Interviewer: The target is the acyl-coenzyme A thioesterase THEM4 from a percomorph fish, possibly just one domain: MSMGGAIATMIDTVTGTHATFLSGPVMTANLNINYRRPIPLGSTVLLESSLEKKEGRKTFITCRVTSTDGSKLHTETSALFLSITASHLLGG

The starting binder is a nanobody, numbered sequentially rather than by an antibody scheme: QVQLQESGGGLVQAGESLRLSCAASGGTSSIYRMGWFRQAPGKEREFVASISKRGRPDYAMDFVKGRFTISRDNSKNTLYLQMNSLKPEDTAVYYCAAETTDYSSGYFGFTRYWGQGTQVTVSS

How does it sit?

Designer: Every structure and binding effect here, however plausible, is computed rather than measured. The nanobody covers a target helix and neighbouring strands. Its Arg33, Phe37, Ser50, Ala97 and Glu99 surround target Phe21, while its Phe47 rests against Leu22, Leu51 and Lys54. Binder Arg33 and Asp58 hydrogen-bond to target His18, and binder Arg56 forms a salt bridge with Glu48. CDR3 reaches target Thr13, Thr17 and Thr20.

Interviewer: Take Arg33 to Asn in CDR1, with Ser50 to Phe and Arg54 to His in CDR2. Better, worse or a tie?

Designer: Predicted far worse, with no reliable pose. Asparagine may be too short to replace arginine against target His18 and Phe21, and phenylalanine may crowd Phe21. Binder Arg54 only grazed target Leu46. The three effects can't be separated.

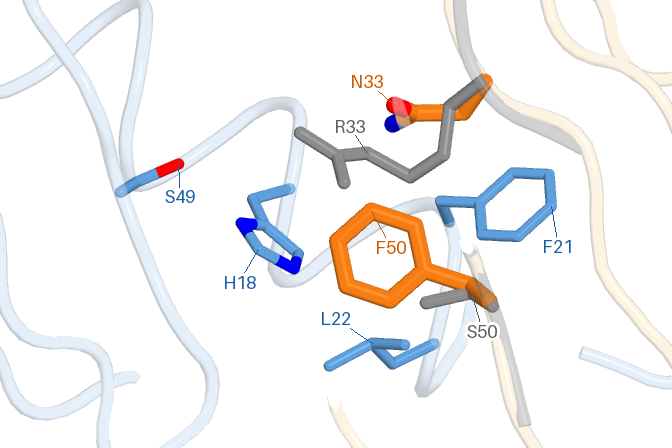
Arg33 to Asn and Ser50 to Phe near target His18 and Phe21, with old side chains gray, new ones orange and target residues blue. Throughout, dashed lines are the polar contacts of just the one model drawn; the discussion ignores those that don't recur across predictions.

Interviewer: Does Tyr107 to Gly, in CDR3, gain affinity?

Designer: Yes, predicted affinity improves, and this becomes the working design. Neither residue holds a steady target contact, and binder Arg56 even loses its packing on target Ser50, so contacts don't explain it. Perhaps glycine lets the loop settle more easily.

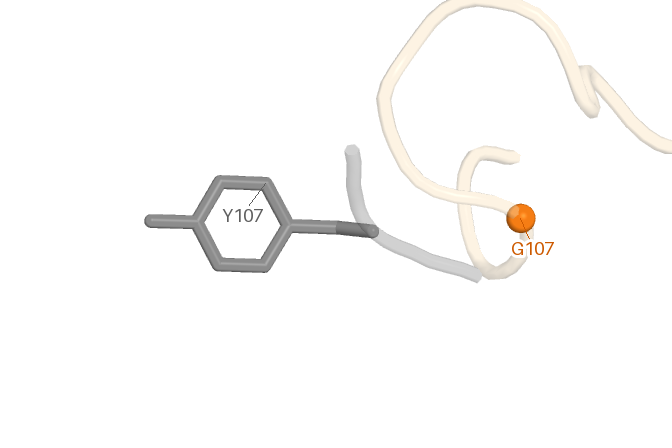
Tyr107 to Gly, with no target residue close enough to draw.

Interviewer: Are Tyr32 to Asp, Ser50 to Leu and Tyr59 to Ser bad news?

Designer: Yes, predicted binding suffers badly, and the docking becomes uncertain. The tyrosines only brushed target Thr17 and Leu51, but may support their loops. Binder position 50 again gains bulk beside target Phe21, so crowding is one suspect.

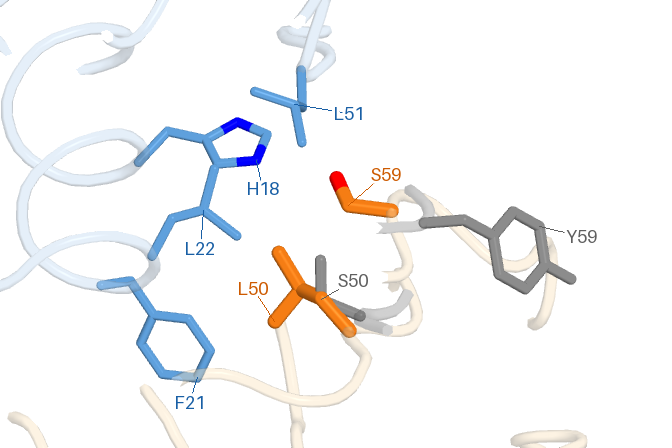
Ser50 to Leu and Tyr59 to Ser near target Phe21 and Leu51.

Interviewer: How would you tag Arg33 to Trp, Ser50 to Pro and Arg112 to Gln?

Designer: Much worse in the prediction, with no trustworthy placement. All three original residues touched target Phe21, and the arginines hydrogen-bonded to His18 and the backbone of Thr20 and Phe21. Tryptophan may not fit, and proline may distort the binder's strand.

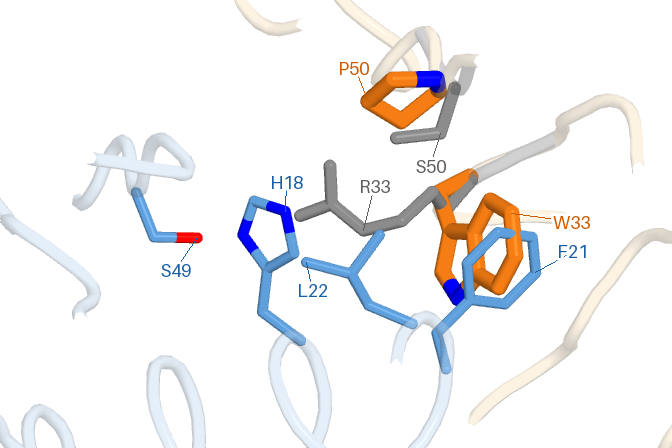
Arg33 to Trp and Ser50 to Pro near target His18 and Phe21.

Interviewer: Is there an affinity gain from Met34 to Ile, Ser52 to Arg and Asp58 to Leu?

Designer: No, expected affinity drops sharply and no clear pose emerges. Binder Met34 and Ser52 had little target contact. Asp58, in CDR2, hydrogen-bonded to target His18 and the Leu51 backbone, which a leucine side chain cannot do, though its share of the loss is unknown.

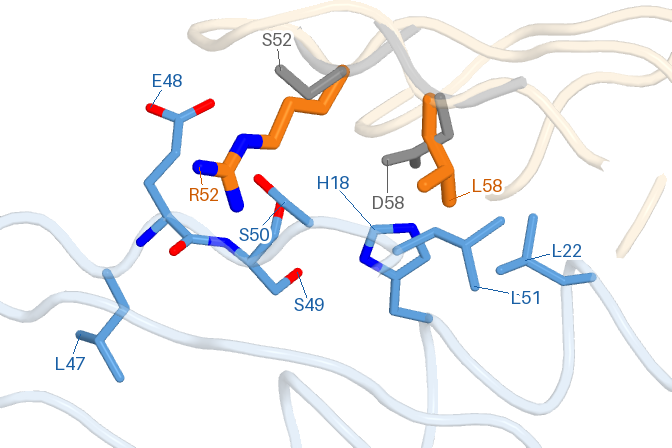
Asp58 to Leu and Ser52 to Arg near target His18, Glu48 and Leu51.

Interviewer: Frankly, do Arg33 to Lys and Ser52 to Asn hurt?

Designer: Yes, heavily, with no dependable complex predicted. Lysine keeps the charge but lacks arginine's flat end group, which may suit target His18 and Phe21. Binder Ser52 had no lasting contact, but its replacement could matter too.

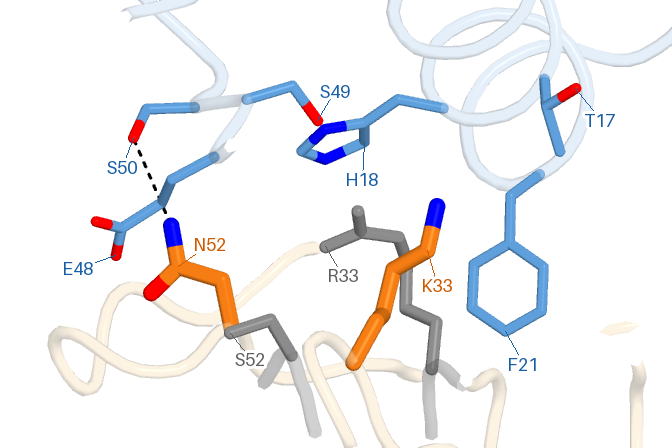
Arg33 to Lys and Ser52 to Asn near target His18, Phe21 and Glu48.

Interviewer: Where do Gly35 to Gln and Arg54 to Gln land?

Designer: Far below the working design, and the modelled pose is unresolved. Binder Arg54 now lies against target Leu46 and pairs with Glu48, a salt bridge neutral glutamine cannot make. Binder Gly35 just skims target Phe21, where a side chain may lack room.

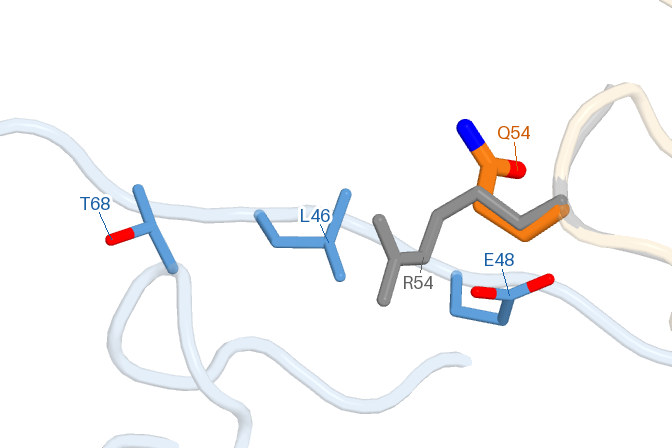
Arg54 to Gln near target Leu46 and Glu48.

Interviewer: Do Arg54 to Ala and Arg56 to Tyr raise affinity?

Designer: No, predicted affinity falls. Tyrosine still packs against target Glu48 and alanine grazes it, but both salt bridges go, along with the Leu46 packing and the hydrogen bond to target Ser50. This acidic patch seems to favor a positive partner.

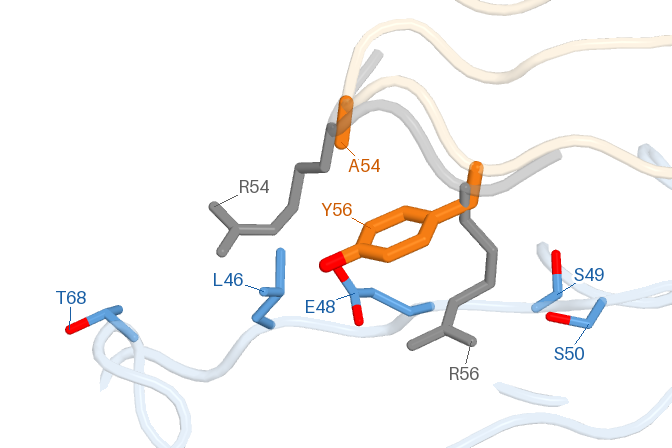
Arg56 to Tyr and Arg54 to Ala near target Leu46, Glu48 and Ser50.

Interviewer: Do Gly35 to Ser and Glu99 to Met spell trouble?

Designer: Yes, a large predicted loss, without a convincing pose. Both positions border target Phe21, with binder Glu99 packed against it. Even serine may be too big at 35, or methionine may upset CDR3.

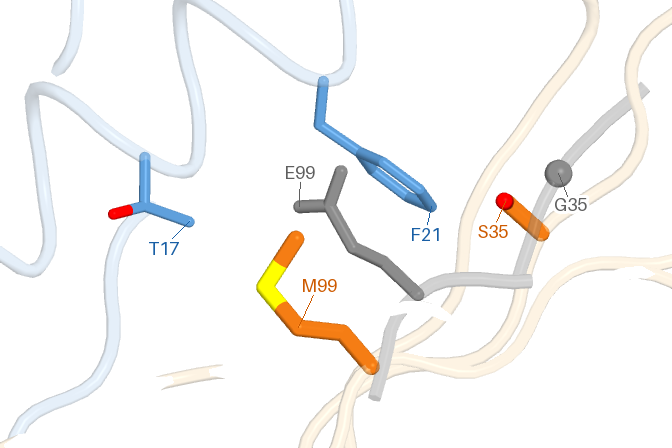
Glu99 to Met and Gly35 to Ser near target Thr17 and Phe21.

Interviewer: What's the verdict on Lys53 to Arg with Arg112 to Pro?

Designer: Predicted far better, and both are carried forward. Position 53 has no steady contact either way. Proline gives up the hydrogen bonds to the target backbone but still packs on Phe21. The pose shifts, bringing binder Phe37 against target Leu22, Glu99 against Thr17 and Tyr103 against Thr13. A stiffer CDR3 base might help, but neither mutation appears alone.

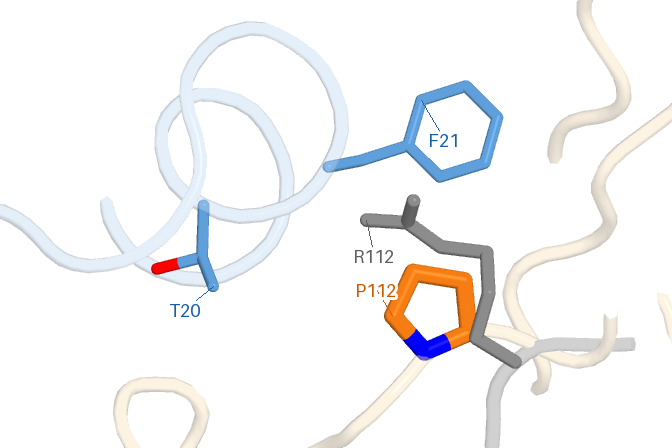
Arg112 to Pro near target Thr20 and Phe21.

Interviewer: Does affinity rise with Arg33 to His and Thr100 to Val?

Designer: No, computed affinity falls steeply and the placement is unreliable. Binder Arg33 was hydrogen-bonding to target Ser49 as well as His18, and histidine has less reach. Binder Thr100 had no steady contact, so any effect there is probably on loop shape.

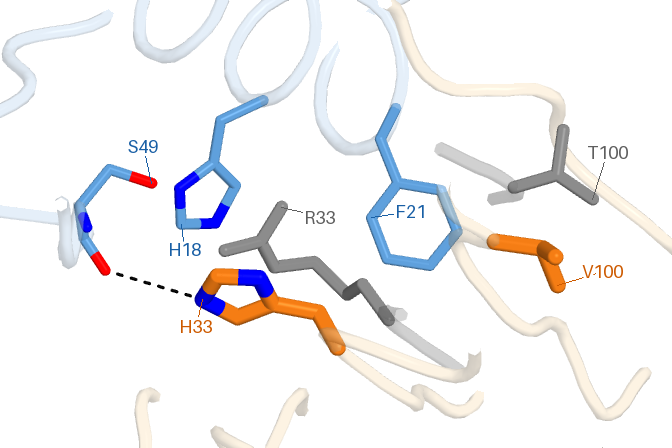
Arg33 to His and Thr100 to Val near target His18, Phe21 and Ser49.

Interviewer: Is it bad news to combine Asp58 to Asn, Tyr103 to His and Pro112 to Glu?

Designer: Yes, predicted binding is much weaker, with no settled pose. Three contact sites change together: the charge beside target His18, the ring against Thr13 and Thr17, and the proline on Phe21. Any could be responsible.

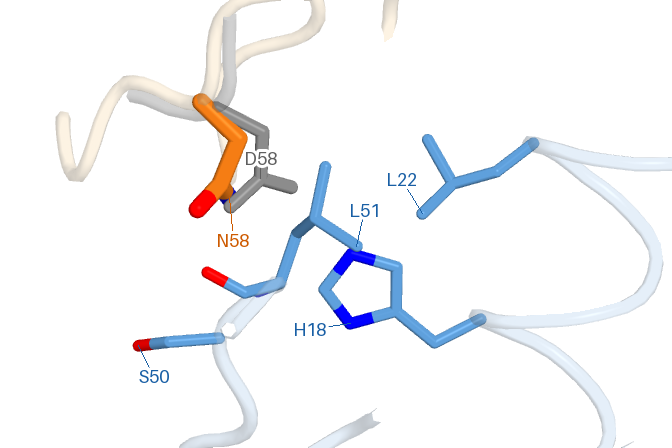
Asp58 to Asn near target His18 and Leu51.

Interviewer: And Arg33 to His alone: better, worse or level?

Designer: Predicted worse. Histidine keeps the hydrogen bond to target His18 and the packing on His18 and Phe21, but misses Ser49. The pose survives, suggesting that Thr100 to Val deepened the earlier loss.

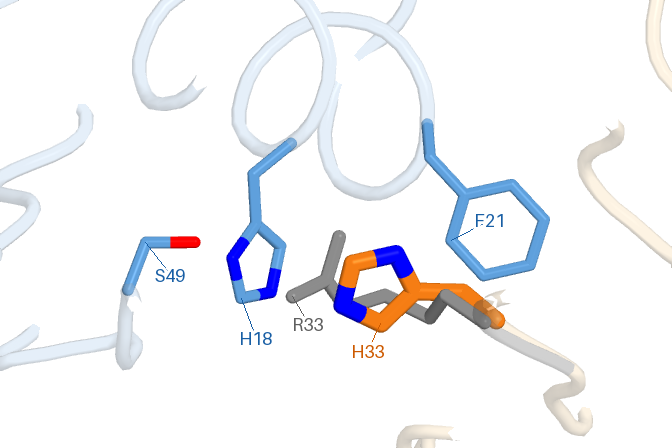
Arg33 to His near target His18, Phe21 and Ser49.

Interviewer: Is Asp58 to Ile an affinity gain?

Designer: No, this one mutation causes a large predicted drop and leaves the docking in doubt. Isoleucine's branched, nonpolar side chain cannot replace aspartate's hydrogen bonds to target His18 and the Leu51 backbone, and may leave those polar groups unpartnered.

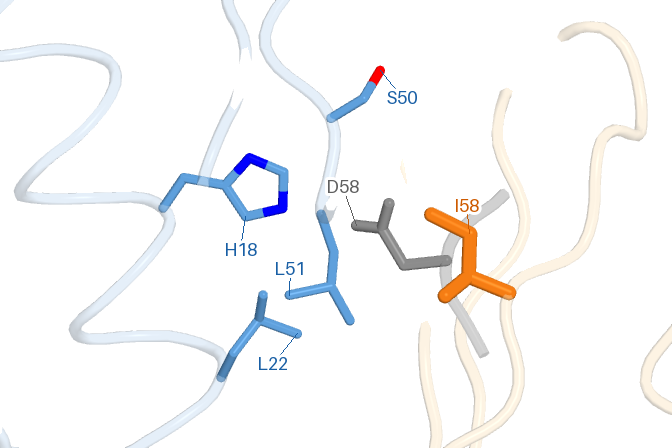
Asp58 to Ile near target His18 and Leu51.

Interviewer: Does binding suffer with Arg33 to His plus Arg56 to Val?

Designer: Yes, it is predicted to weaken. Histidine again misses target Ser49. Valine only skims that strand, losing the Glu48 salt bridge and the hydrogen bond to target Ser50. Binder Phe108 gains packing on target Thr13, apparently too little to compensate.

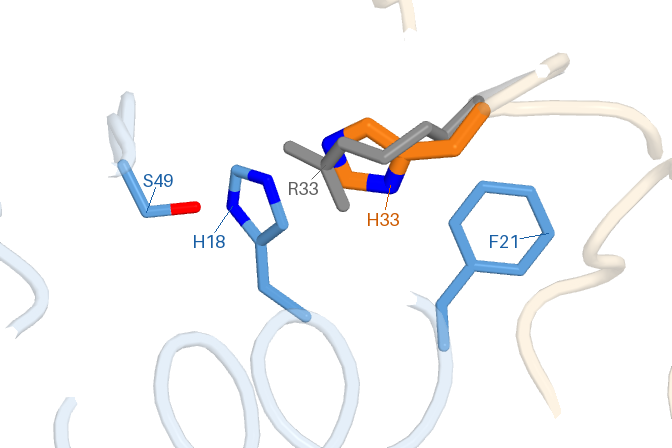
Arg33 to His near target His18, Phe21 and Ser49.

Interviewer: How do you rate Tyr59 to Val, Ala97 to Ser and Gly106 to Tyr?

Designer: Worse, as modelled. Valine still brushes target Leu51, serine still meets Phe21, and the new tyrosine grazes Asp12 where glycine grazed Thr13. Binder Phe108, however, loses its packing on target Val26 and Phe81, perhaps because CDR3 rearranges.

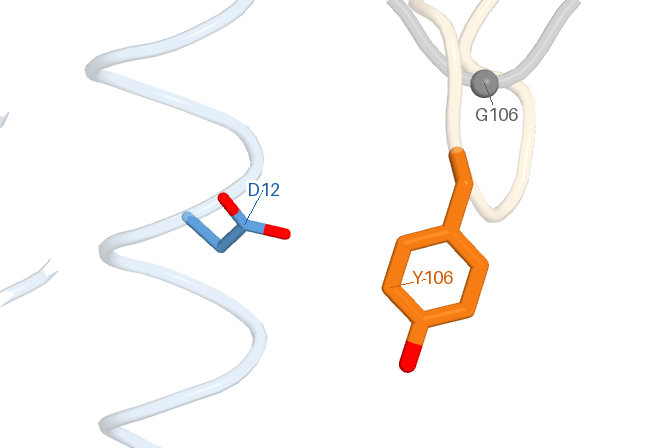
Gly106 to Tyr near target Asp12.

Interviewer: Do Arg33 to His, Thr101 to Pro and Thr111 to Pro improve affinity?

Designer: Yes, predicted affinity rises, and all three join the working design. Histidine holds target His18 and Phe21 without Ser49. Binder Pro101 brushes target Thr17, while position 111 still makes no steady contact. Binder Tyr103 gains target Val14, though binder Ser50 leaves Phe21 and Glu99 leaves Thr17. Since histidine alone was unfavorable, one or both prolines probably help, possibly by shaping CDR3.

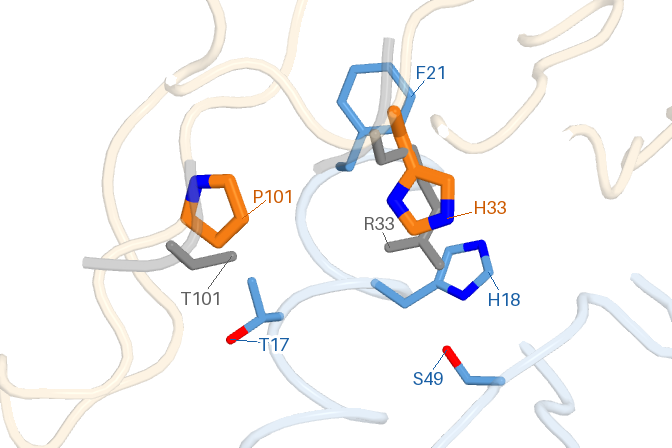
Arg33 to His and Thr101 to Pro near target Thr17, His18 and Phe21.

Interviewer: Is Asp58 to Ser bad for binding?

Designer: Yes, predicted binding declines. Serine still packs against target Leu51, but both hydrogen bonds disappear. Polarity alone seems insufficient, and aspartate's reach or charge probably matters.

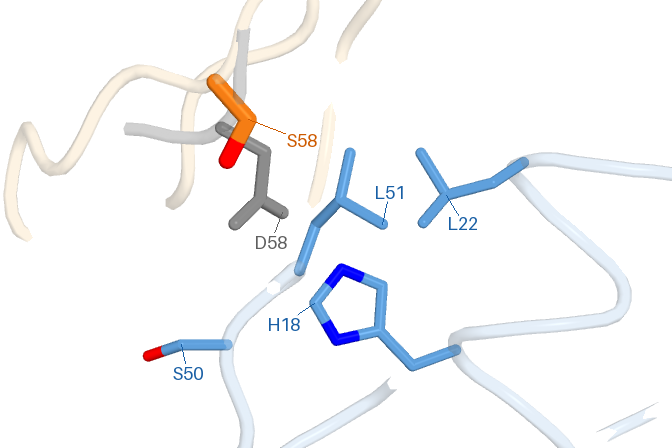
Asp58 to Ser near target His18 and Leu51.

Interviewer: Which design comes out best?

Designer: The one carrying Arg33 to His, Lys53 to Arg, Thr101 to Pro, Tyr107 to Gly, Thr111 to Pro and Arg112 to Pro. It is predicted to be far better than the start, with a confidently modelled interface: QVQLQESGGGLVQAGESLRLSCAASGGTSSIYHMGWFRQAPGKEREFVASISRRGRPDYAMDFVKGRFTISRDNSKNTLYLQMNSLKPEDTAVYYCAAETPDYSSGGFGFPPYWGQGTQVTVSS

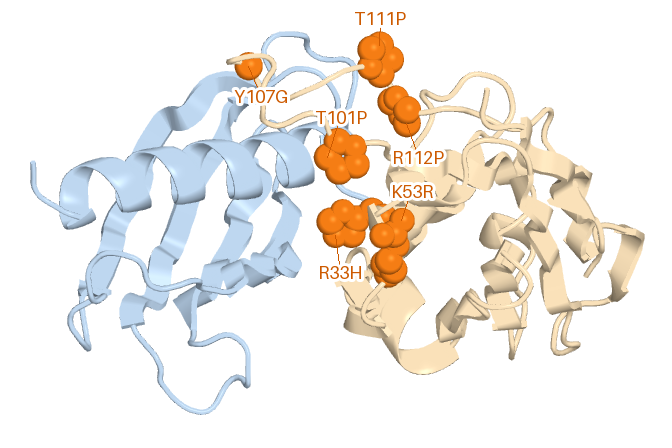
The final complex, with the target pale blue, the binder pale orange and the changed side chains as orange spheres.

Interviewer: So what does this target want from a binder?

Designer: The predictions favor close packing around target Phe21, from binder His33, Phe37, Ala97, Glu99 and Pro112, with Phe47 covering Leu22 and Leu51. Position 33 suits arginine, or histidine alongside the added prolines, bonding to target His18. Position 58 favors aspartate, bridging His18 and the Leu51 backbone. Arginines at 54 and 56 suit the target strand from Leu46 to Ser50.

In CDR3, they favor Gly107, a proline-rich loop and aromatic side chains: Tyr103 against target Thr13, Val14 and Thr17, and Phe108 against Val26 and Phe81. Avoid replacing Asp58 or stripping positive charge from beside target Glu48. Be wary of enlarging binder Gly35 or Ser50 too, although that evidence comes only from combined mutations.